User: The target is the urease accessory protein UreF from Bacillales: MMSFLQVAQLVDSAFPTGAFSHSFGLETYVQEERIRTIPDFLTWMEGYIQGTVAPIEGAGVYWSAIWVPAYLQQSRQQSEKQEQEKIKSKLLDLSRRMTGTRLARESREGASKIGKRYLHTVQAVYPESLLGDYAAWIKHERGDANAAIVHGWICAFLQLTPHMAVLSFLYQTVNSMLQNLIRMWSLGQTDGQKIMTALFPLLEREAAAITAEPLLPSQMYTANVMQEIAAMRHESLYSRLFMS

The starting binder is a nanobody, numbered sequentially along its chain: QVQLVESGGGLVQAGDSLRLSCAASGRLSRMSAVAWFRQAPGKEREFVAAILNYRDITYYADSVRGRFTISKDNAKNTVNLRMNSLKSEDTAIYYCAAIRVRWDLDSDYLEIYFYWGQGTQVTVSS

Predicted starting complex, target first:
């Protein structure tokens, strides 16, 4: 009962979204008529979630949700202060890797703004979550605000499973984009819900895949390299050297 | 070091199917991804399709989505591109590329290495 209300709050549209930057997104594809029908949208959404959101952002949520519980258990043993520093280092490293997967400067800046907003809101709503520590680390050290890290953290604090943390993050991401589509196409509310329901199997499948075989932080860039290269129209593809 | 050899190109008619293969001298499983690019006369080389080592996740350019399928055969150390419903716009030299990402966060050092094949010509007549 309580965990359902907490998840419902976190994924609610009035709560700052943990969604992606829109620097290259759905609106552009719709305006360019690359997505023209509901089947086009579903195909595009599957590719986007499977190829970009789940392997990068979903893994970020997962690792945050896995590591934070040990950080929160800080008062029990003498070795816990060393463990806290180790976890801090891993979370800061993760934040830098997730930011680094975004080759376009505009995408990096957009993701950071979303992350900072989510962090501020969650800090205010759940001050006991110790997300103030993460905020301080970002301010004083090499790290970045990332909505996926914040989401994994707050879900761990609320004692939600890593699976639920990933699933709810994917849901919010998809729902946010669907609401944009509904607005752009003036869809009926019932048709919008039919589309959302049709996407549930994808969300469950991807959350299960992430929790079973999460992408390692050191491997994150590889999952997004083709998407980012394709989004960069230019010369970076042509100017790279053959390596011997 | 990896050397790549594309095969399977040729002259076909619009609507036909064709299968390209990319054979490698080194282990493709050590690469981050393998991709196909193409270059039409007078145009820039453009992305066609890619397959990641992680979970064999695939990516496609919008112009080929639904018509082309990229797949991996680890036993043969090859990556294949099945091209269905070919159009005259698909005429190009098709290049296989193995992609290795080297990322050193301590120095903010990111390199993306491409190992290119020689290319194979695909010509689609109307």
């Amino acid at each position: 009962m309580m965990s359902f209300l907490q998840v419902a709050q976190l994924v609610d549209s009035a709560f700052p979204t943990g969604a992606f930057s829109h620097s290259f997104g759905l609106e552009t594809y719709v305006q360019e008529e690359r997505i023209r029908t509901i089947p086009d949208f579903l195909t595009w959404m599957e590719g986007y979630i499977q190829g970009t959101v789940a392997p990068i952002e979903g893994a970020g949520v997962y690792w945050s949700a896995i590591w934070v519980p040990a950080y929160l258990q800080q008062s029990r043993q003498q070795s816990e202060k060393q463990e806290q520093e180790k976890i801090k280092s891993k979370l800061l490293d993760l934040s830098r890797r997730m930011t680094g997967t975004r080759l376009a400067r505009e995408s990096r800046e957009g993701a950071s703004k979303i992350g900072k907003r989510y962090l501020h809101t969650v800090q205010a709503v759940y001050p006991e979550s110790l997300l103030g520590d993460y905020a301080a680390w970002i301010k004083h050290e090499r790290g970045d605000a990332n909505a996926a890290i914040v989401h994994g953290w707050i879900c761990a604090f609320l004692q939600l499973t890593p699976h639920m943390a990933v699933l709810s993050f994917l849901y919010q991401t998809v729902n946010s984009m669907l609401q944009n589509l509904i607005r752009m196409w003036s869809l009926g509310q019932t048709d919008g819900q039919k589309i959302m329901t049709a996407l549930f199997p994808l969300l469950e499948r991807e959350a299960a895949a992430i929790t079973a075989e999460p992408l390692l932080p050191s491997q994150m860039y590889t999952a997004n390299v083709m998407q980012e290269i394709a989004a960069m129209r230019h010369e970076s593809l042509y100017s790279r050297l053959f390596m011997s | 070091q990896v050397q790549l050899v594309e095969s399977g190109g040729g002259l076909v008619q619009a609507g036909d199917s064709l299968r390209l293969s990319c054979a490698a001298s080194g282990r493709l499983s050590r690469m981050s991804a393998v991709a196909w690019f193409r270059q039409a006369p007078g145009k820039e080389r453009e992305f066609v399709a890619a397959i990641l080592n992680y979970r064999d996740i695939t990516y496609y350019a919008d112009s080929v989505r639904g018509r082309f399928t990229i797949s991996k055969d680890n036993a043969k150390n090859t990556v294949n591109l099945r091209m269905n419903s070919l159009k005259s716009e698909d005429t190009a030299i098709y290049y296989c590329a193995a992609i290795r990402v080297r990322w050193d966060l301590d120095s903010d050092y990111l390199e993306i290495y491409f190992y290119w094949g020689q290319g194979t010509q695909v010509t689609v007549s109307s």

How does it sit?

Advisor: Every structure and binding outcome here is a computed prediction, not a measurement. The nanobody lies against a mostly helical surface. In CDR2, Y54 and R55 meet the target around its E213–L215 loop, while Y59 hydrogen-bonds to the backbone of target G51 and A223. CDR3 covers target Y221 and V225 and reaches R96 and R97.

User: Which better describes the Y54F+Y113E candidate: a stronger binder than the start, or a weaker one?

Advisor: A stronger one, by prediction, so it becomes the running best. Binder 54 loses its hydroxyl and its hydrogen bond to the target's E213 backbone, and now rests against L215, Q219 and T222. The pose shifts, and binder R55 leaves target E206 for the E213–L215 loop. In CDR3, Y113 only grazed target M243, and E113 makes no lasting contact. This candidate alone cannot apportion the credit.

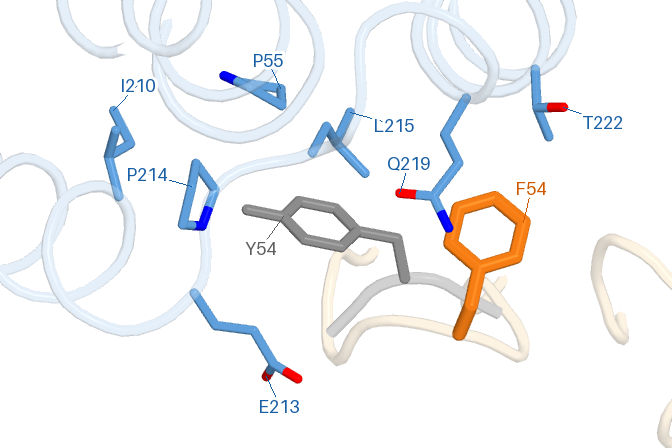
Y54F near target E213, L215, Q219 and T222, with the old side chain gray, the new one orange and target residues blue. Only one of the repeated predictions is pictured each time, with dashes for its possible hydrogen bonds; only those that persist from model to model count as bonds in the text.

User: Does S32N make it a weaker binder?

Advisor: Not weaker; it is predicted stronger, and is kept. In CDR1, serine simply touched target T222. Asparagine keeps that contact and adds a hydrogen bond, probably thanks to its longer polar side chain.

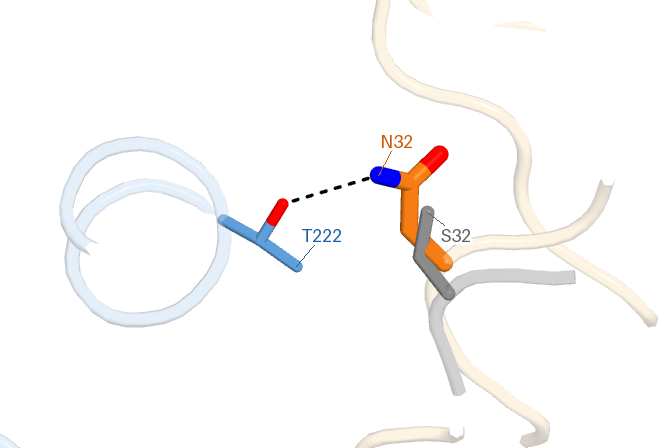
S32N beside target T222.

User: Does the Y59R candidate lose affinity?

Advisor: Yes, the predicted loss is large, and the swap is dropped. Tyrosine lay against target G51, A223, M226 and Q227, with backbone hydrogen bonds to G51 and A223. Arginine yields no reliable pose, so its contacts cannot be read.

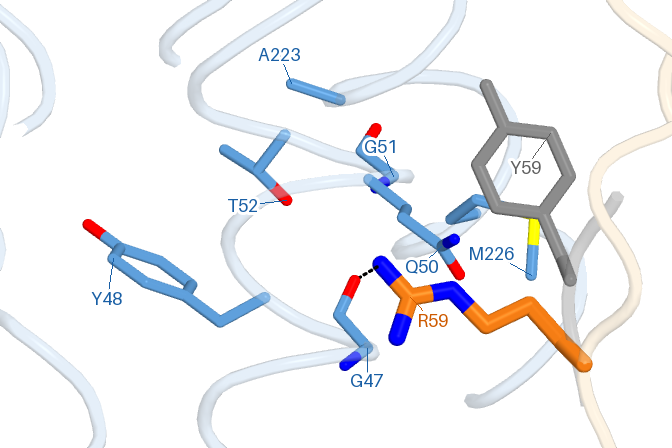
Y59R near target G51, T52, A223 and M226.

User: Imagine the running best with F54Y+E111D. How would its affinity compare?

Advisor: Lower, as modelled, so neither swap stays. Y54 hydrogen-bonds to the backbone of target E213 and L215 but leaves Q219 and T222. Binder R55 gives up its hold on E213 and P214 and returns to E206. Position 111 in CDR3 has no stable contact either way. The CDR2 rearrangement is the likelier cause, though the swaps are not separated here.

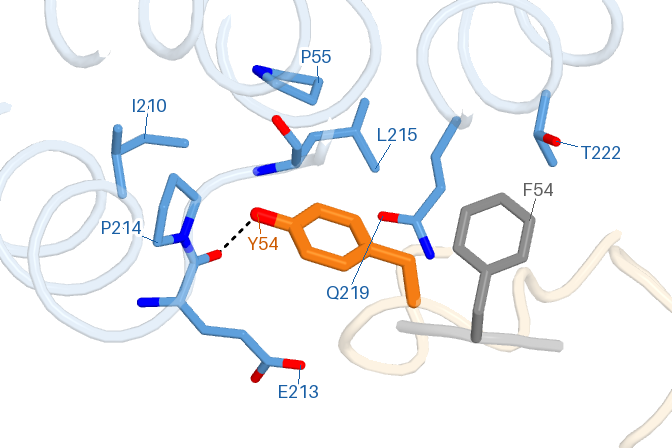
F54Y near target E213, P214, L215, Q219 and T222.

User: Could N53T cost the binder some grip?

Advisor: No, the predicted grip tightens, and T53 is carried forward. Neither residue at this CDR2 position touches the target consistently, so the contacts do not explain the gain.

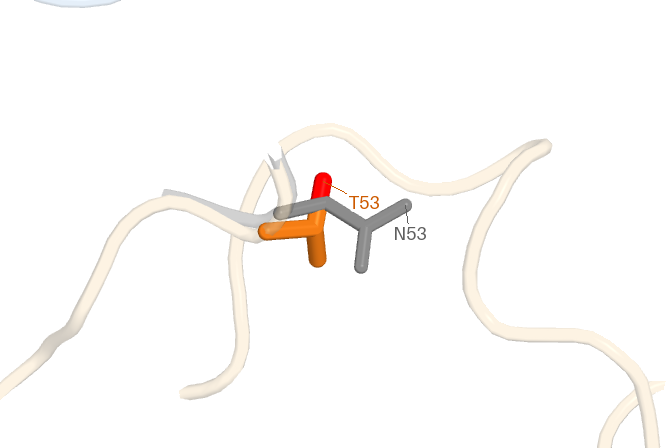
N53T, with no target residue close enough to draw.

User: Suppose someone swaps Y59R into this new running best. Is that an upgrade?

Advisor: No, a large predicted downgrade, and Y59 stays. Arginine hydrogen-bonds to target G51 and T52 but loses A223. The pose shifts, breaking binder N32's hydrogen bond to target T222 and F54's contact with L215. A flexible, charged chain seems a poor substitute for a rigid ring here.

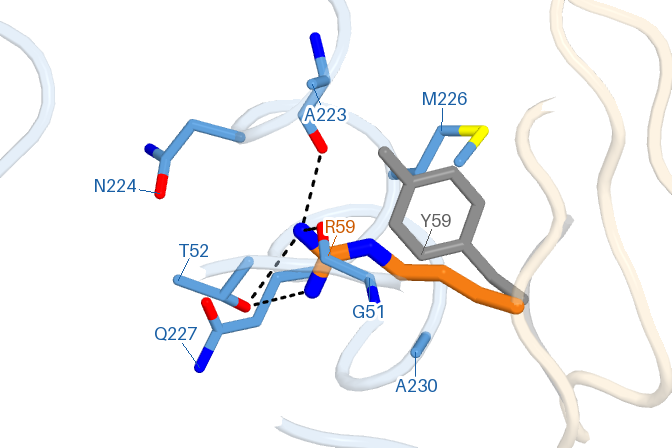
Y59R near target G51, T52, A223, M226 and Q227.

User: Is the I112Y candidate stronger or weaker than the running best?

Advisor: Much weaker in the prediction, so it is discarded. This CDR3 isoleucine nestled against target V225 and L241; tyrosine keeps only V225. The pose moves, and binder R55 loses its grip on target E213 and P214. The ring is probably too bulky for this hydrophobic spot.

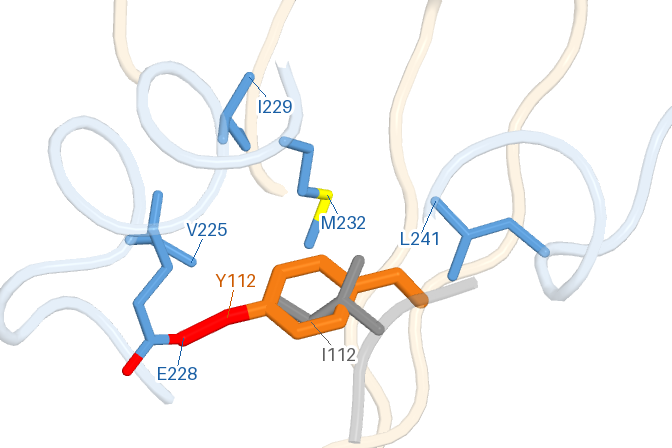
I112Y near target V225, I229 and L241.

User: Might L105E weaken binding?

Advisor: Yes, predicted binding is far weaker, and L105 remains. In CDR3, leucine lay along target R96 and R97. Glutamate forms a salt bridge with R97 but gives up that packing, and binder V101 loses its backbone hydrogen bond to target Y221. Arginines have long nonpolar stems, and covering them may be worth more than pairing with their charge.

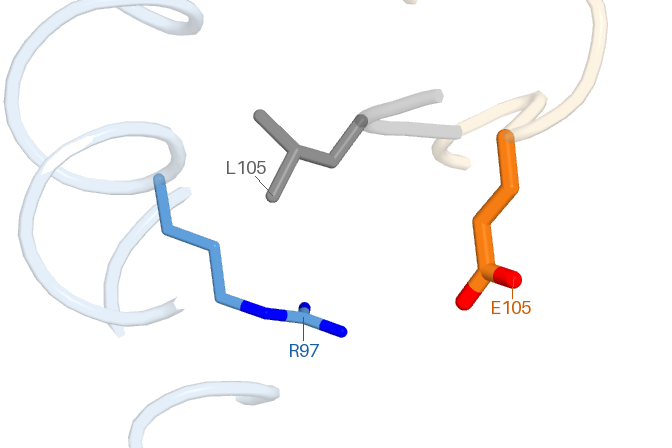
L105E beside target R97, with the old binder laid onto the new pose.

User: Does F54Y on its own lose affinity?

Advisor: Yes, a great deal of predicted affinity, so F54 stays. Tyrosine again trades target Q219 and T222 for backbone hydrogen bonds to E213 and L215, while binder R55 loses E213 and turns to E206. This swap isolates the hydroxyl, which appears to claim the loop at R55's expense.

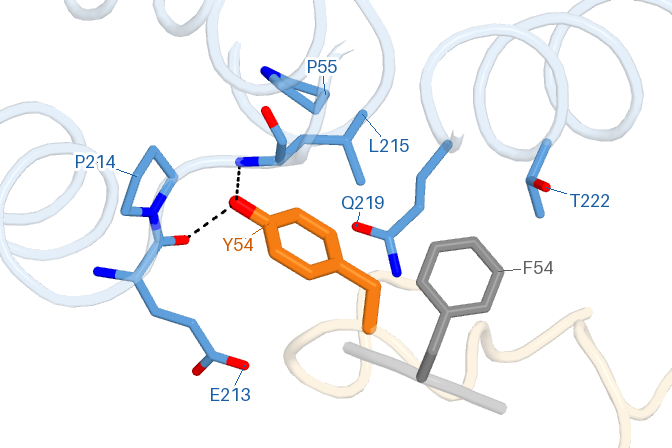
F54Y near target E213, P214, L215, Q219 and T222.

User: How would a version differing only by F114I compare?

Advisor: Predicted affinity is roughly unchanged, and the running best keeps F114. Both side chains, at the end of CDR3, touch target L241, which suggests that contact needs no aromatic ring.

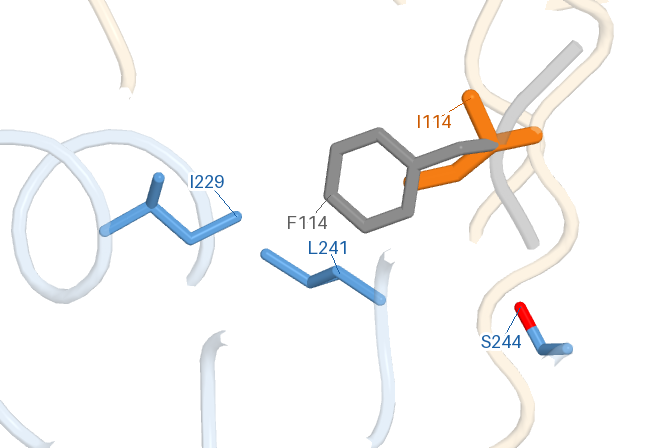
F114I near target I229, L241 and S244.

User: Could V101F loosen the grip?

Advisor: Yes, the modelled grip loosens, and the swap is set aside. Valine in CDR3 touched target Y221 and V225, with a backbone hydrogen bond to Y221. Phenylalanine adds T222 but loses that bond, and binder I112 comes off target L241. The ring may wedge the loop out of place.

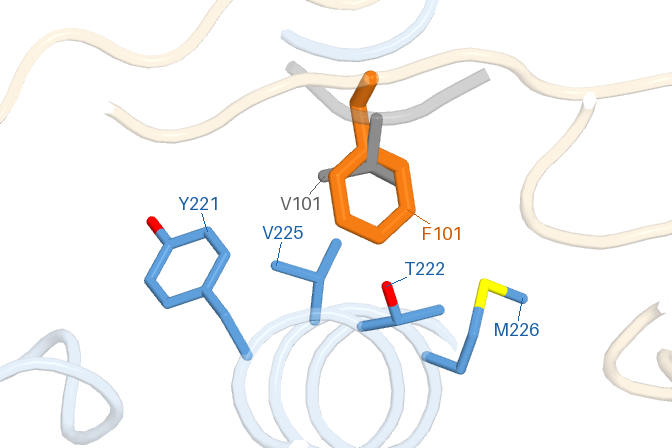
V101F near target Y221, T222 and V225.

User: Would R55M be an upgrade?

Advisor: No, a predicted downgrade, so R55 is retained. Methionine still lies against target E213 and L215, but cannot make arginine's salt bridge to E213 or its hydrogen bonds to the E213 and P214 backbone. Packing alone seems insufficient here.

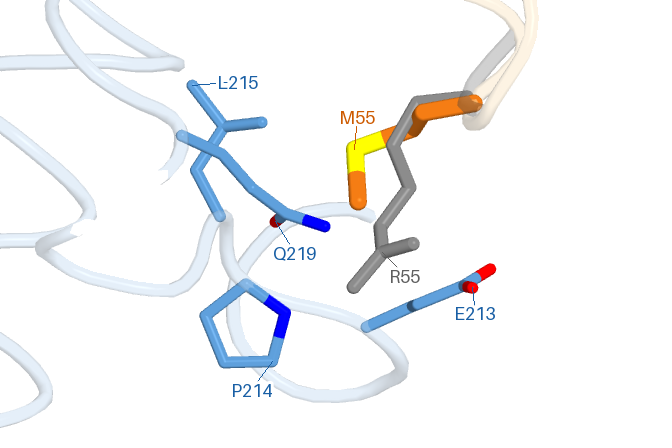
R55M near target E213, P214 and L215.

User: Which describes V101I: stronger or weaker?

Advisor: Stronger, by prediction, and it joins the running best. Isoleucine keeps valine's contacts, including the backbone hydrogen bond to target Y221, and also reaches T222, as binder L52 now does. One extra carbon apparently fills the space without the disruption phenylalanine causes.

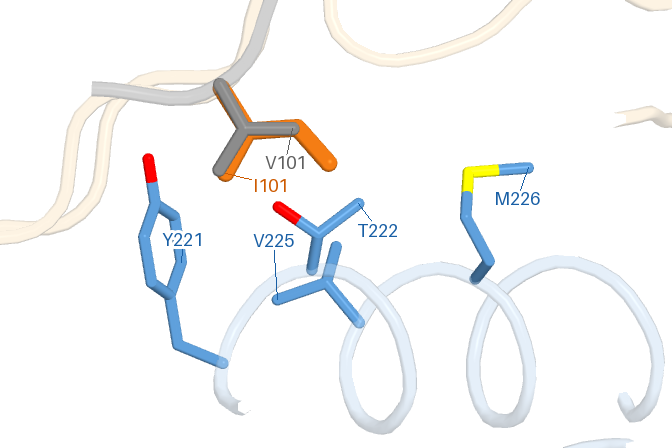
V101I near target Y221, T222 and V225.

User: Does A50W make it a weaker binder?

Advisor: Yes, much weaker as computed, and A50 stays. This CDR2 alanine only brushed target M226. Tryptophan presses against M226 and Q227 and hydrogen-bonds to the M226 backbone, but the pose shifts. Binder N32 and Y59 lose their hydrogen bonds to target T222 and G51, respectively. The large ring probably pries its neighbours away.

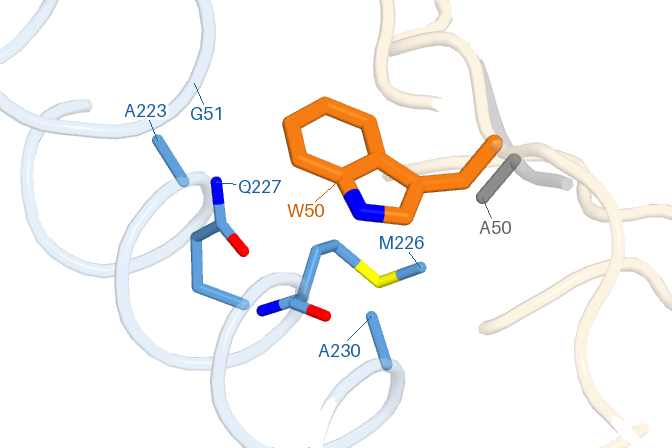
A50W near target G51, A223, M226 and Q227.

User: Which design is best overall?

Advisor: The one carrying S32N+N53T+Y54F+V101I+Y113E, predicted to bind far better than the start, with a confidently modelled interface: QVQLVESGGGLVQAGDSLRLSCAASGRLSRMNAVAWFRQAPGKEREFVAAILTFRDITYYADSVRGRFTISKDNAKNTVNLRMNSLKSEDTAIYYCAAIRIRWDLDSDYLEIEFYWGQGTQVTVSS

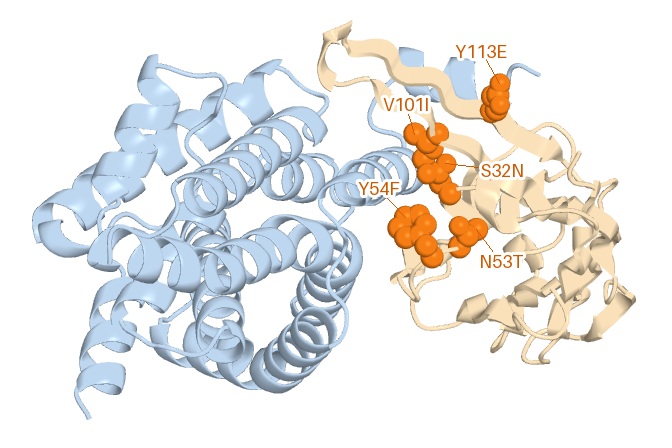
The final complex, target pale blue and binder pale orange, with side chains that differ from the start as orange spheres.

User: What does this target want from a binder?

Advisor: The predictions favor close packing along the target's Y221–Q227 stretch, anchored by well-placed polar contacts. On the binder, that means asparagine at 32 to hydrogen-bond to target T222, and tyrosine at 59 between G51 and A223. Phenylalanine at 54 and arginine at 55 appear to work as a pair, the ring covering target L215 and the arginine holding E213 and P214.

In CDR3, they favor medium aliphatic side chains: isoleucine at 101 and 112 around target V225, and leucine at 105 along R96 and R97. Binder 114 accepts phenylalanine or isoleucine, and threonine at 53 helps for unclear reasons.

They disfavor large rings at binder 50, 101 and 112, tyrosine at 54, methionine at 55, arginine at 59 and glutamate at 105. A new hydrogen bond or salt bridge tends not to pay when it displaces contacts already in place.